The target was a STAS domain-containing protein from Synechococcus lacustris.

Target sequence: LKSFKLYCPMRITKGGHQEWQIVFIEGAVDSKTSSELRAFLDIEVSHEMPVALELSKVPFMSSAGLRTLLLLHQKTKNAGTQLALVGMVNEIIETMRITGFLQHFTLIDSVELLPST

Starting minibinder sequence: QSPAEFLRRFLEFLFGNEEEDEEEDELIDEIIQSEEFVEAFVSLSDEIFEELFRAVIRYRRRRERKKQ

All structures and outcomes described here were computed, not measured.

## Trial 1: V38Y, F41A, V42L and F53R

In the starting binder, the first parent sequence, V38 touched target L70, Q74, F101 and H104, F41 met F101, V42 met R67, L70 and L71, and F53 covered S63, L66 and T99. When these mutations were introduced, predicted binding weakened. Binder Y38 and R53 gained hydrogen bonds, but these probably did not make up for removing two phenylalanines from a largely nonpolar surface.

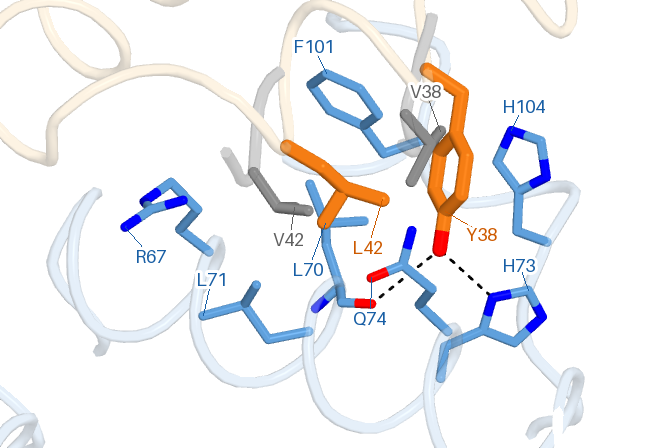
V38Y and V42L, with old side chains in gray, new ones in orange and target residues such as L70, L71 and H73 in blue. The close-ups each come from a single predicted structure, whose polar contacts are dashed; the text goes by what most predictions agree on, which may be fewer bonds.

## Trial 2: Q33A and R60L

Binder Q33 lay against target G100 and Q103, its backbone hydrogen-bonding to Q103 and H104, while R60 touched target I98 and bonded to its backbone. The variant behaved as a poorer binder in the prediction. A33 kept only the H104 bond, and L60 touched I98 and T99 without a hydrogen bond. Either mutation could have been responsible.

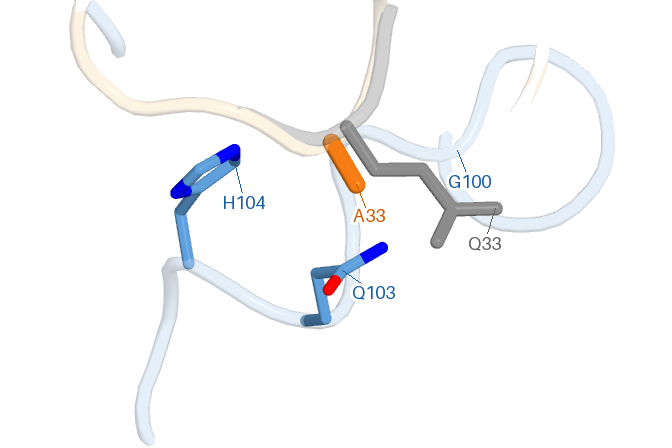
Q33A beside target G100, Q103 and H104.

## Trial 3: R60K

If we put lysine in place of the arginine lying along target I98, what we saw was steady predicted binding. Binder K60 still touched I98 but lost the hydrogen bond, suggesting that a long, flexible side chain was enough. The mutation was not kept.

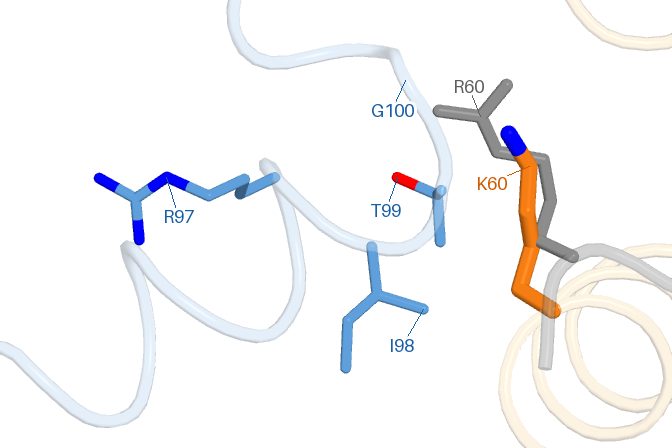
R60K near target R97, I98 and T99.

## Trial 4: E50D

Binder E50, in helix 4, hydrogen-bonded to target S63. With E50D, the modelled complex stayed about as stable as before, and the parent sequence stood. The shorter aspartate still bonded to S63, which probably explains the tolerance.

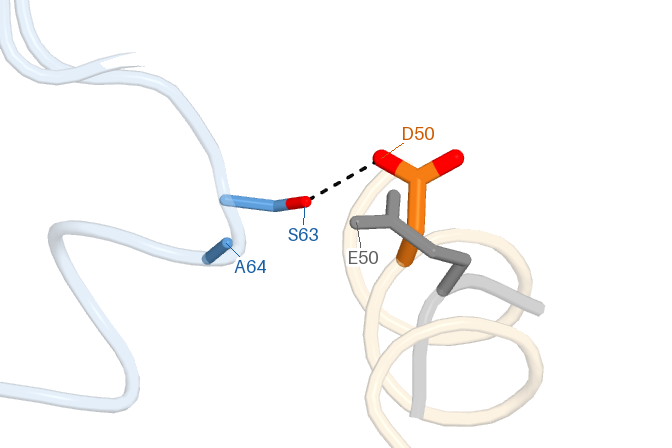
E50D with target S63 and A64.

## Trial 5: I57T and R60M

Farther along helix 4, binder I57 rested on target T99 and R60 on I98. When both mutations were introduced, predicted binding was essentially unchanged, and neither was kept. T57 only grazed the target, while M60 stayed against I98. Neither the charge nor the hydrogen bond of R60 seemed essential.

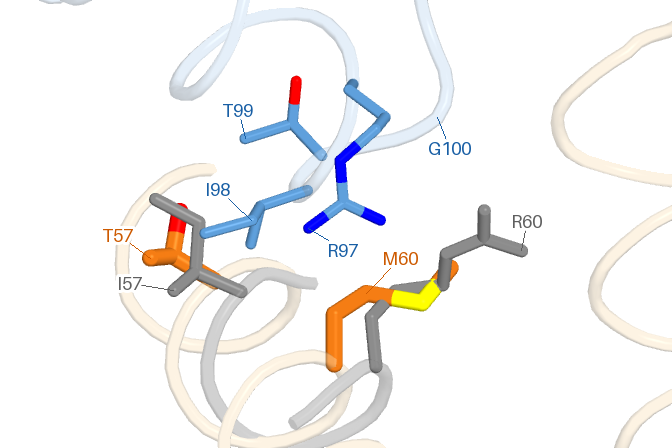
I57T and R60M around target I98 and T99.

## Trial 6: Q33A

This time the binder glutamine beside target G100, Q103 and H104 was mutated alone. Variant Q33A was predicted to bind much like the parent sequence and was set aside. A33 retained only its backbone bond to H104, so the other contacts looked dispensable. That pointed to R60L as the likelier cause of the loss in trial 2.

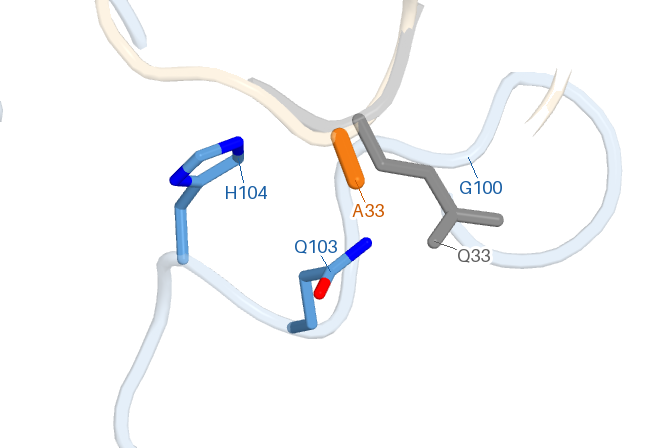
Q33A with target G100, Q103 and H104.

## Trial 7: L44I and R60L

Binder L44, in a loop, hydrogen-bonded through its backbone to target R67, and R60 engaged target I98. With both mutated, we saw looser predicted binding. I44 kept its bond, and L60 touched I98 and T99. Suspicion again fell on R60L: since lysine and methionine were tolerated, leucine's shorter, branched shape may have fitted poorly.

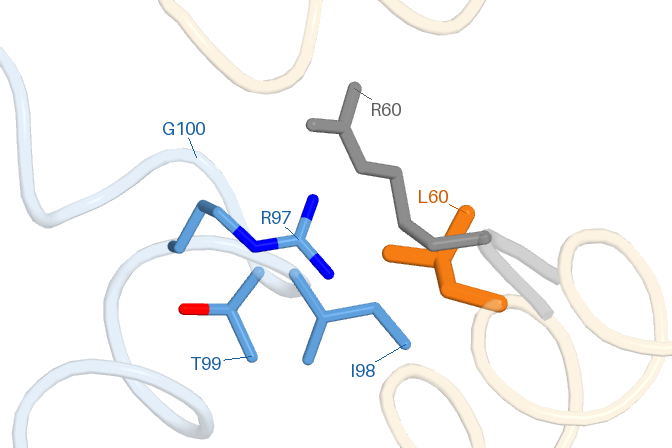
R60L beside target I98 and T99.

## Trial 8: E35H and E39Y

In helix 3, binder E35 hydrogen-bonded to target H73 and H104 and lay against K77, while E39 only brushed Q74. Owing to these mutations, the modelled complex weakened. H35 bonded to K77 instead of the histidines, and Y39 touched Q74 and bonded to target N78. Removing negative charge near K77 may have outweighed the new contacts.

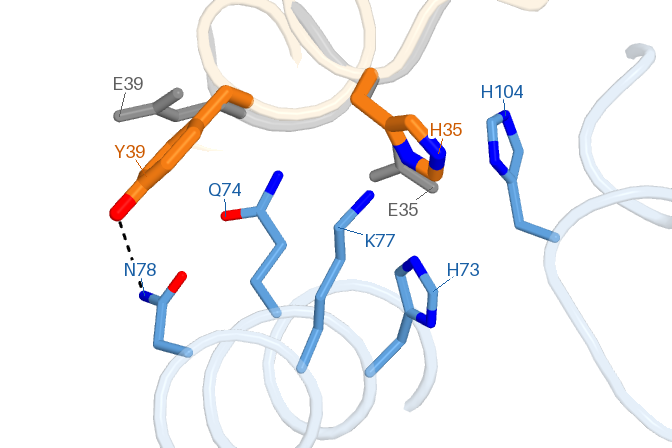
E35H and E39Y among target H73, Q74, K77, N78 and H104.

## Trial 9: V38R

Binder V38 nestled among target L70, Q74, F101 and H104. When V38R was introduced into the parent sequence, predicted binding fell sharply. The variant could not be placed reliably on the target, so its contacts were unknown. A long, charged side chain probably could not be buried in this mostly nonpolar site.

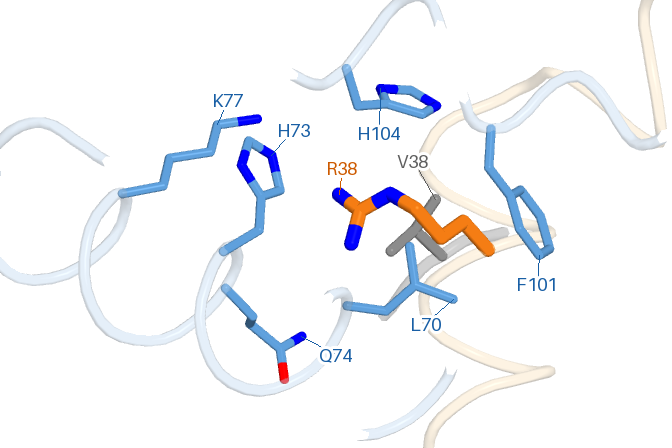
V38R with target L70, Q74, F101 and H104.

## Trial 10: Q33A and F37Y

Binder F37, in helix 3, leaned on target F101, and Q33 contacted G100, Q103 and H104. The double variant behaved as a much better binder in the prediction and became the parent sequence.

Y37 kept the F101 contact, reached G100 and hydrogen-bonded to the backbone of target T99, while A33 made little contact. Because Q33A alone had been neutral, F37Y was the likely source of the gain. Tyrosine preserves the aromatic ring and adds a hydroxyl that can pair with an exposed backbone group.

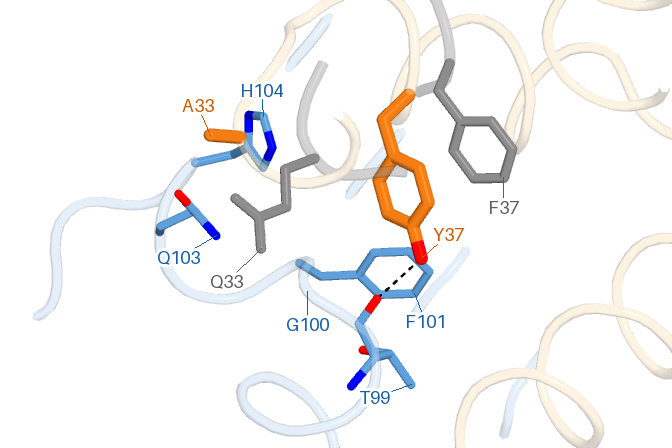
Q33A and F37Y near target T99, G100, F101 and H104.

## Trial 11: I32A, E35P, F41A and R60L

Binder I32 touched target G100 and H104, E35 engaged H73 and formed a salt bridge with K77, F41 met F101, and R60 met I98. Once all four were mutated, we saw looser predicted binding. A32 lost G100, P35 lost both the H73 bond and the salt bridge, and A41 and L60 still touched their neighbors. Any of the four might have contributed.

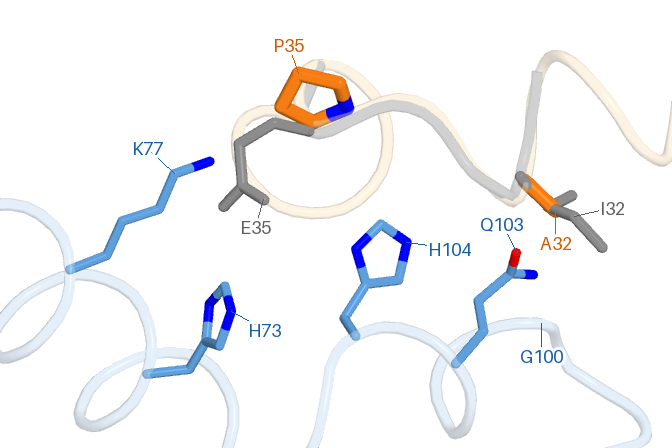
E35P and I32A with target H73, K77 and G100.

## Trial 12: S34L, V38Y, F41Y and R60W

Binder S34 skimmed target H104, V38 touched L70 and H104, F41 met F101, and R60 met I98. Owing to these four enlargements, the modelled complex weakened greatly. L34 made no lasting contact, while Y41 and W60 stayed beside their partners. Y38 hydrogen-bonded to target H73 as binder E35 lost its own bond there, just as in trial 1. Tyrosine may have crowded out E35, though V38Y was never tested alone.

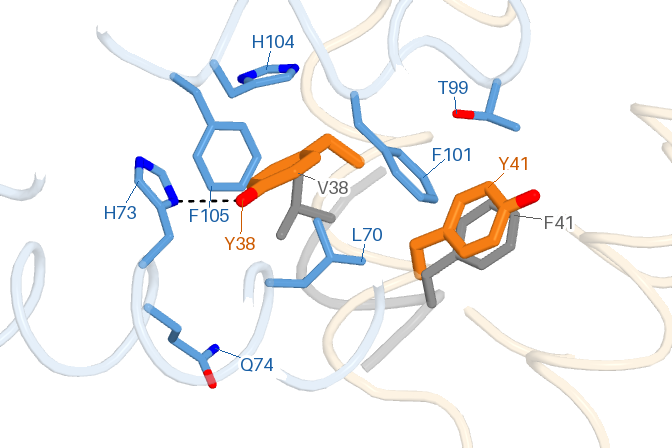
V38Y and F41Y among target L70, H73, F101 and H104.

## Trial 13: I32M

Binder I32, in helix 2, touched target G100 and bonded through its backbone to H104. When I32M was introduced, predicted binding improved, and the mutation joined the parent sequence. M32 kept both interactions and also reached target T99. Its longer, flexible side chain probably covered this edge of the site better.

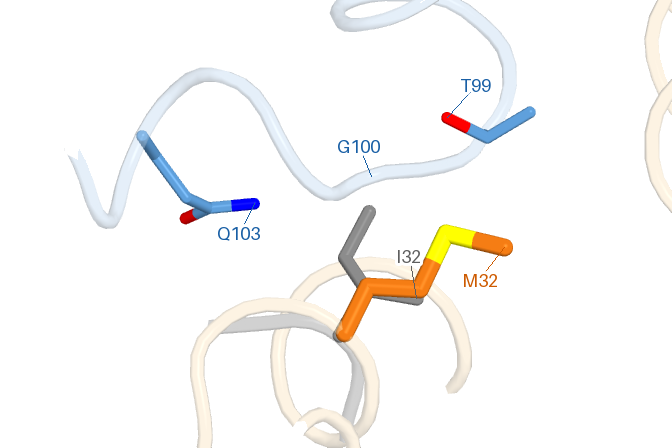
I32M beside target T99, G100 and Q103.

## Trial 14: E35K, V42W, E50L and R61E

Binder E35 contacted target H73 and K77, V42 met R67, L70, L71 and Q74, E50 touched S63, and R61 touched I98. The variant was predicted to be a severely compromised binder. No trustworthy bound arrangement emerged, so contacts could not explain the result. Repulsion between binder K35 and target K77, or the bulk of W42, were plausible causes.

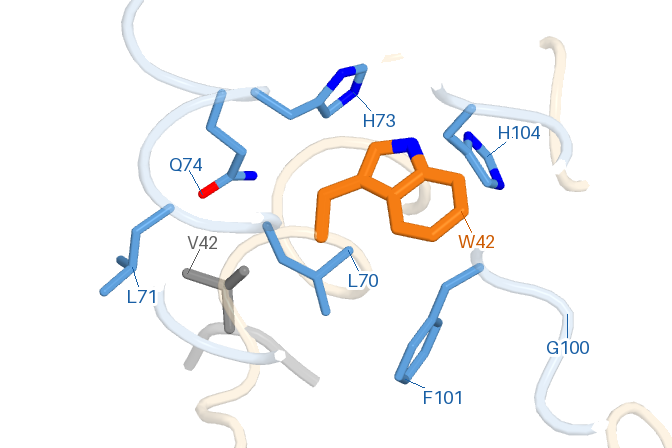
V42W, laid onto the parent's pose, near target L70, L71 and Q74.

## Trial 15: R60K

Binder R60 still bonded to target I98, but now also sat near the positively charged target R97. If we swapped in lysine, predicted binding held steady, so arginine stayed. K60 touched I98 with neither the hydrogen bond nor the close approach to R97. Those effects may have been small or may have canceled.

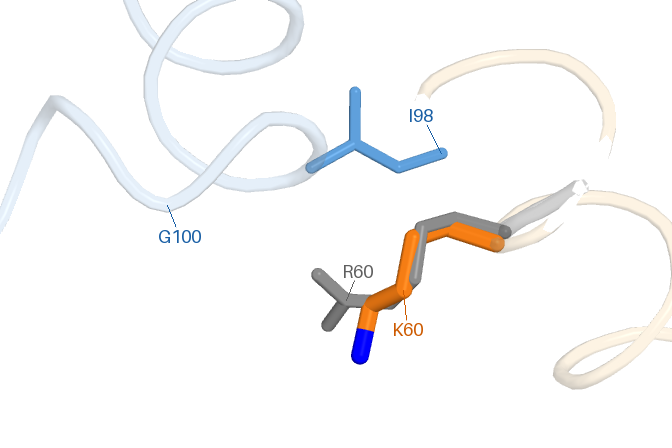
R60K with target I98 and G100.

## Trial 16: V38I

Binder V38 rested against target L70 and H104. With V38I, the modelled complex held together as before, and the mutation was not adopted. I38 had the same partners, suggesting room for one more carbon but no reward for it.

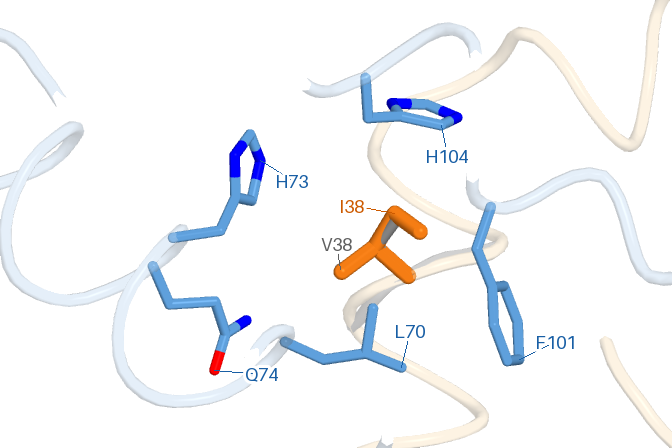
V38I near target L70, F101 and H104.

## Trial 17: F49M

Binder F49, in helix 4, spanned target S63, R67, L70 and F101. When F49M was introduced into the parent sequence, predicted binding weakened. M49 retained only the R67 contact. Hydrophobicity alone was apparently insufficient, as the broad ring had bridged a surface that methionine did not cover.

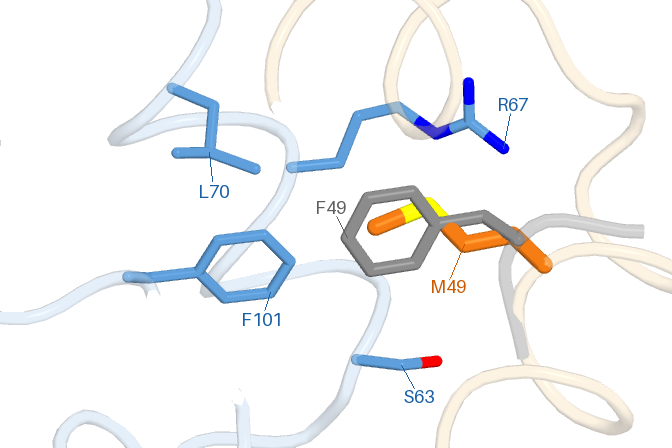
F49M among target S63, R67, L70 and F101.

## Trial 18: D21S, E30R, I31M and E36L

Binder D21 lay in a loop, E30 and I31 in helix 2, and E36 in helix 3, none in lasting contact with the target. The variant behaved as an improved binder in the prediction, and all four mutations were carried forward. The new residues did not engage the target either, so contacts did not explain the gain. An effect on the binder's fold or overall charge was possible.

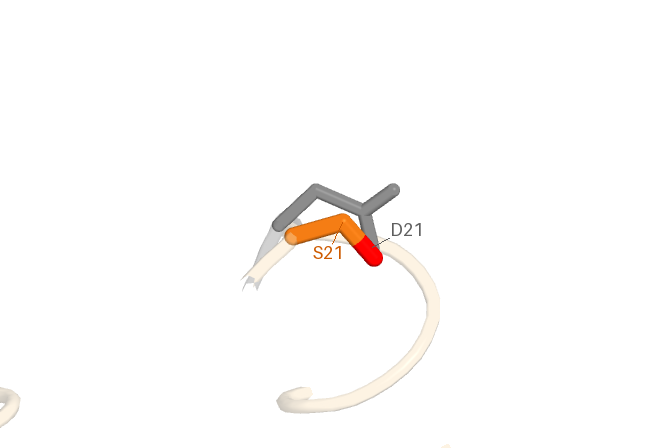
D21S, with no target residue close enough to draw.

## Trial 19: E35D, F49Y, F53V and K66R

Binder E35 engaged target H73 and K77, F49 spanned S63, R67, L70 and F101, and F53 covered S63, L66, T95 and T99. Binder K66 had no regular partner. With all four mutated, we saw steady predicted binding, and the parent sequence stood. D35 formed a salt bridge with K77, Y49 hydrogen-bonded to the backbone of S63 and R67, and V53 touched only F101. New polar interactions may have offset the lost nonpolar contact.

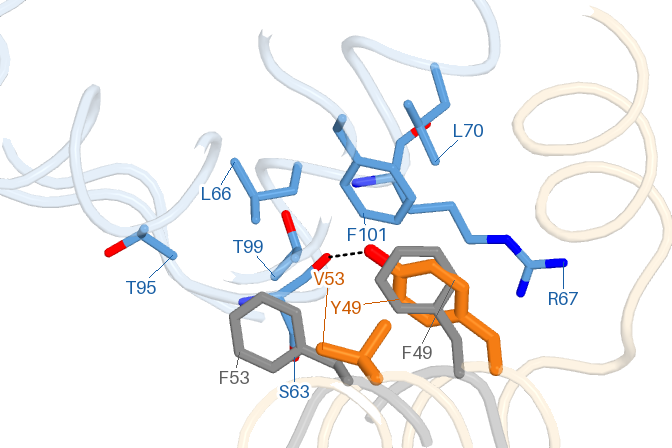
F49Y and F53V with target S63, R67, T99 and F101.

## The resulting design

The best design carried D21S, E30R, I31M, I32M, Q33A, E36L and F37Y, and was predicted to bind far better than the starting minibinder.

Final sequence: QSPAEFLRRFLEFLFGNEEESEEEDELIDRMMASELYVEAFVSLSDEIFEELFRAVIRYRRRRERKKQ

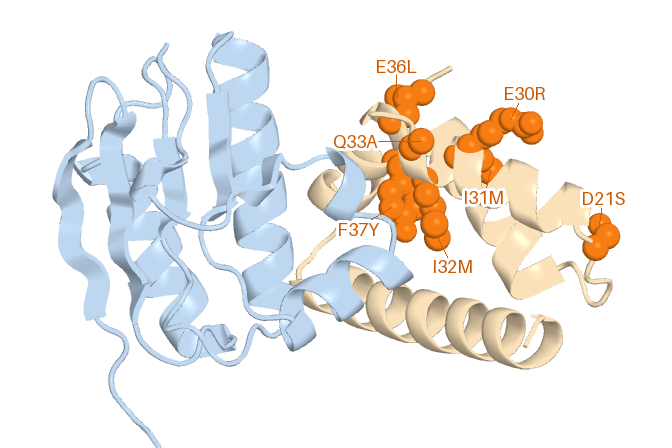
The whole final complex, with the target in pale blue, the binder in pale orange and mutated side chains as orange spheres.

## What this target wants

The predictions favored nonpolar coverage of target L70, F101 and the stretch from I98 to G100. The clearest gains at the interface came with tyrosine at binder position 37, bonding to the backbone of target T99, and methionine at 32, reaching the same residue. Binder position 49 did best with an aromatic ring, and 38 with compact valine or isoleucine. Binder F41 and V42 looked worth keeping, although they were only changed alongside other residues.

Around that core, the favored designs had an acidic residue at binder position 35, facing target H73 and K77, and a long, flexible side chain at 60, along target I98. Binder D46 formed salt bridges with target R38 and R67 but was never varied, while binder positions 33, 50 and 57 tolerated smaller residues.

The predictions argued against arginine at binder position 38 and methionine at 49. Less directly, they also discouraged leucine at 60, tyrosine at 38 and giving up the negative charge at 35.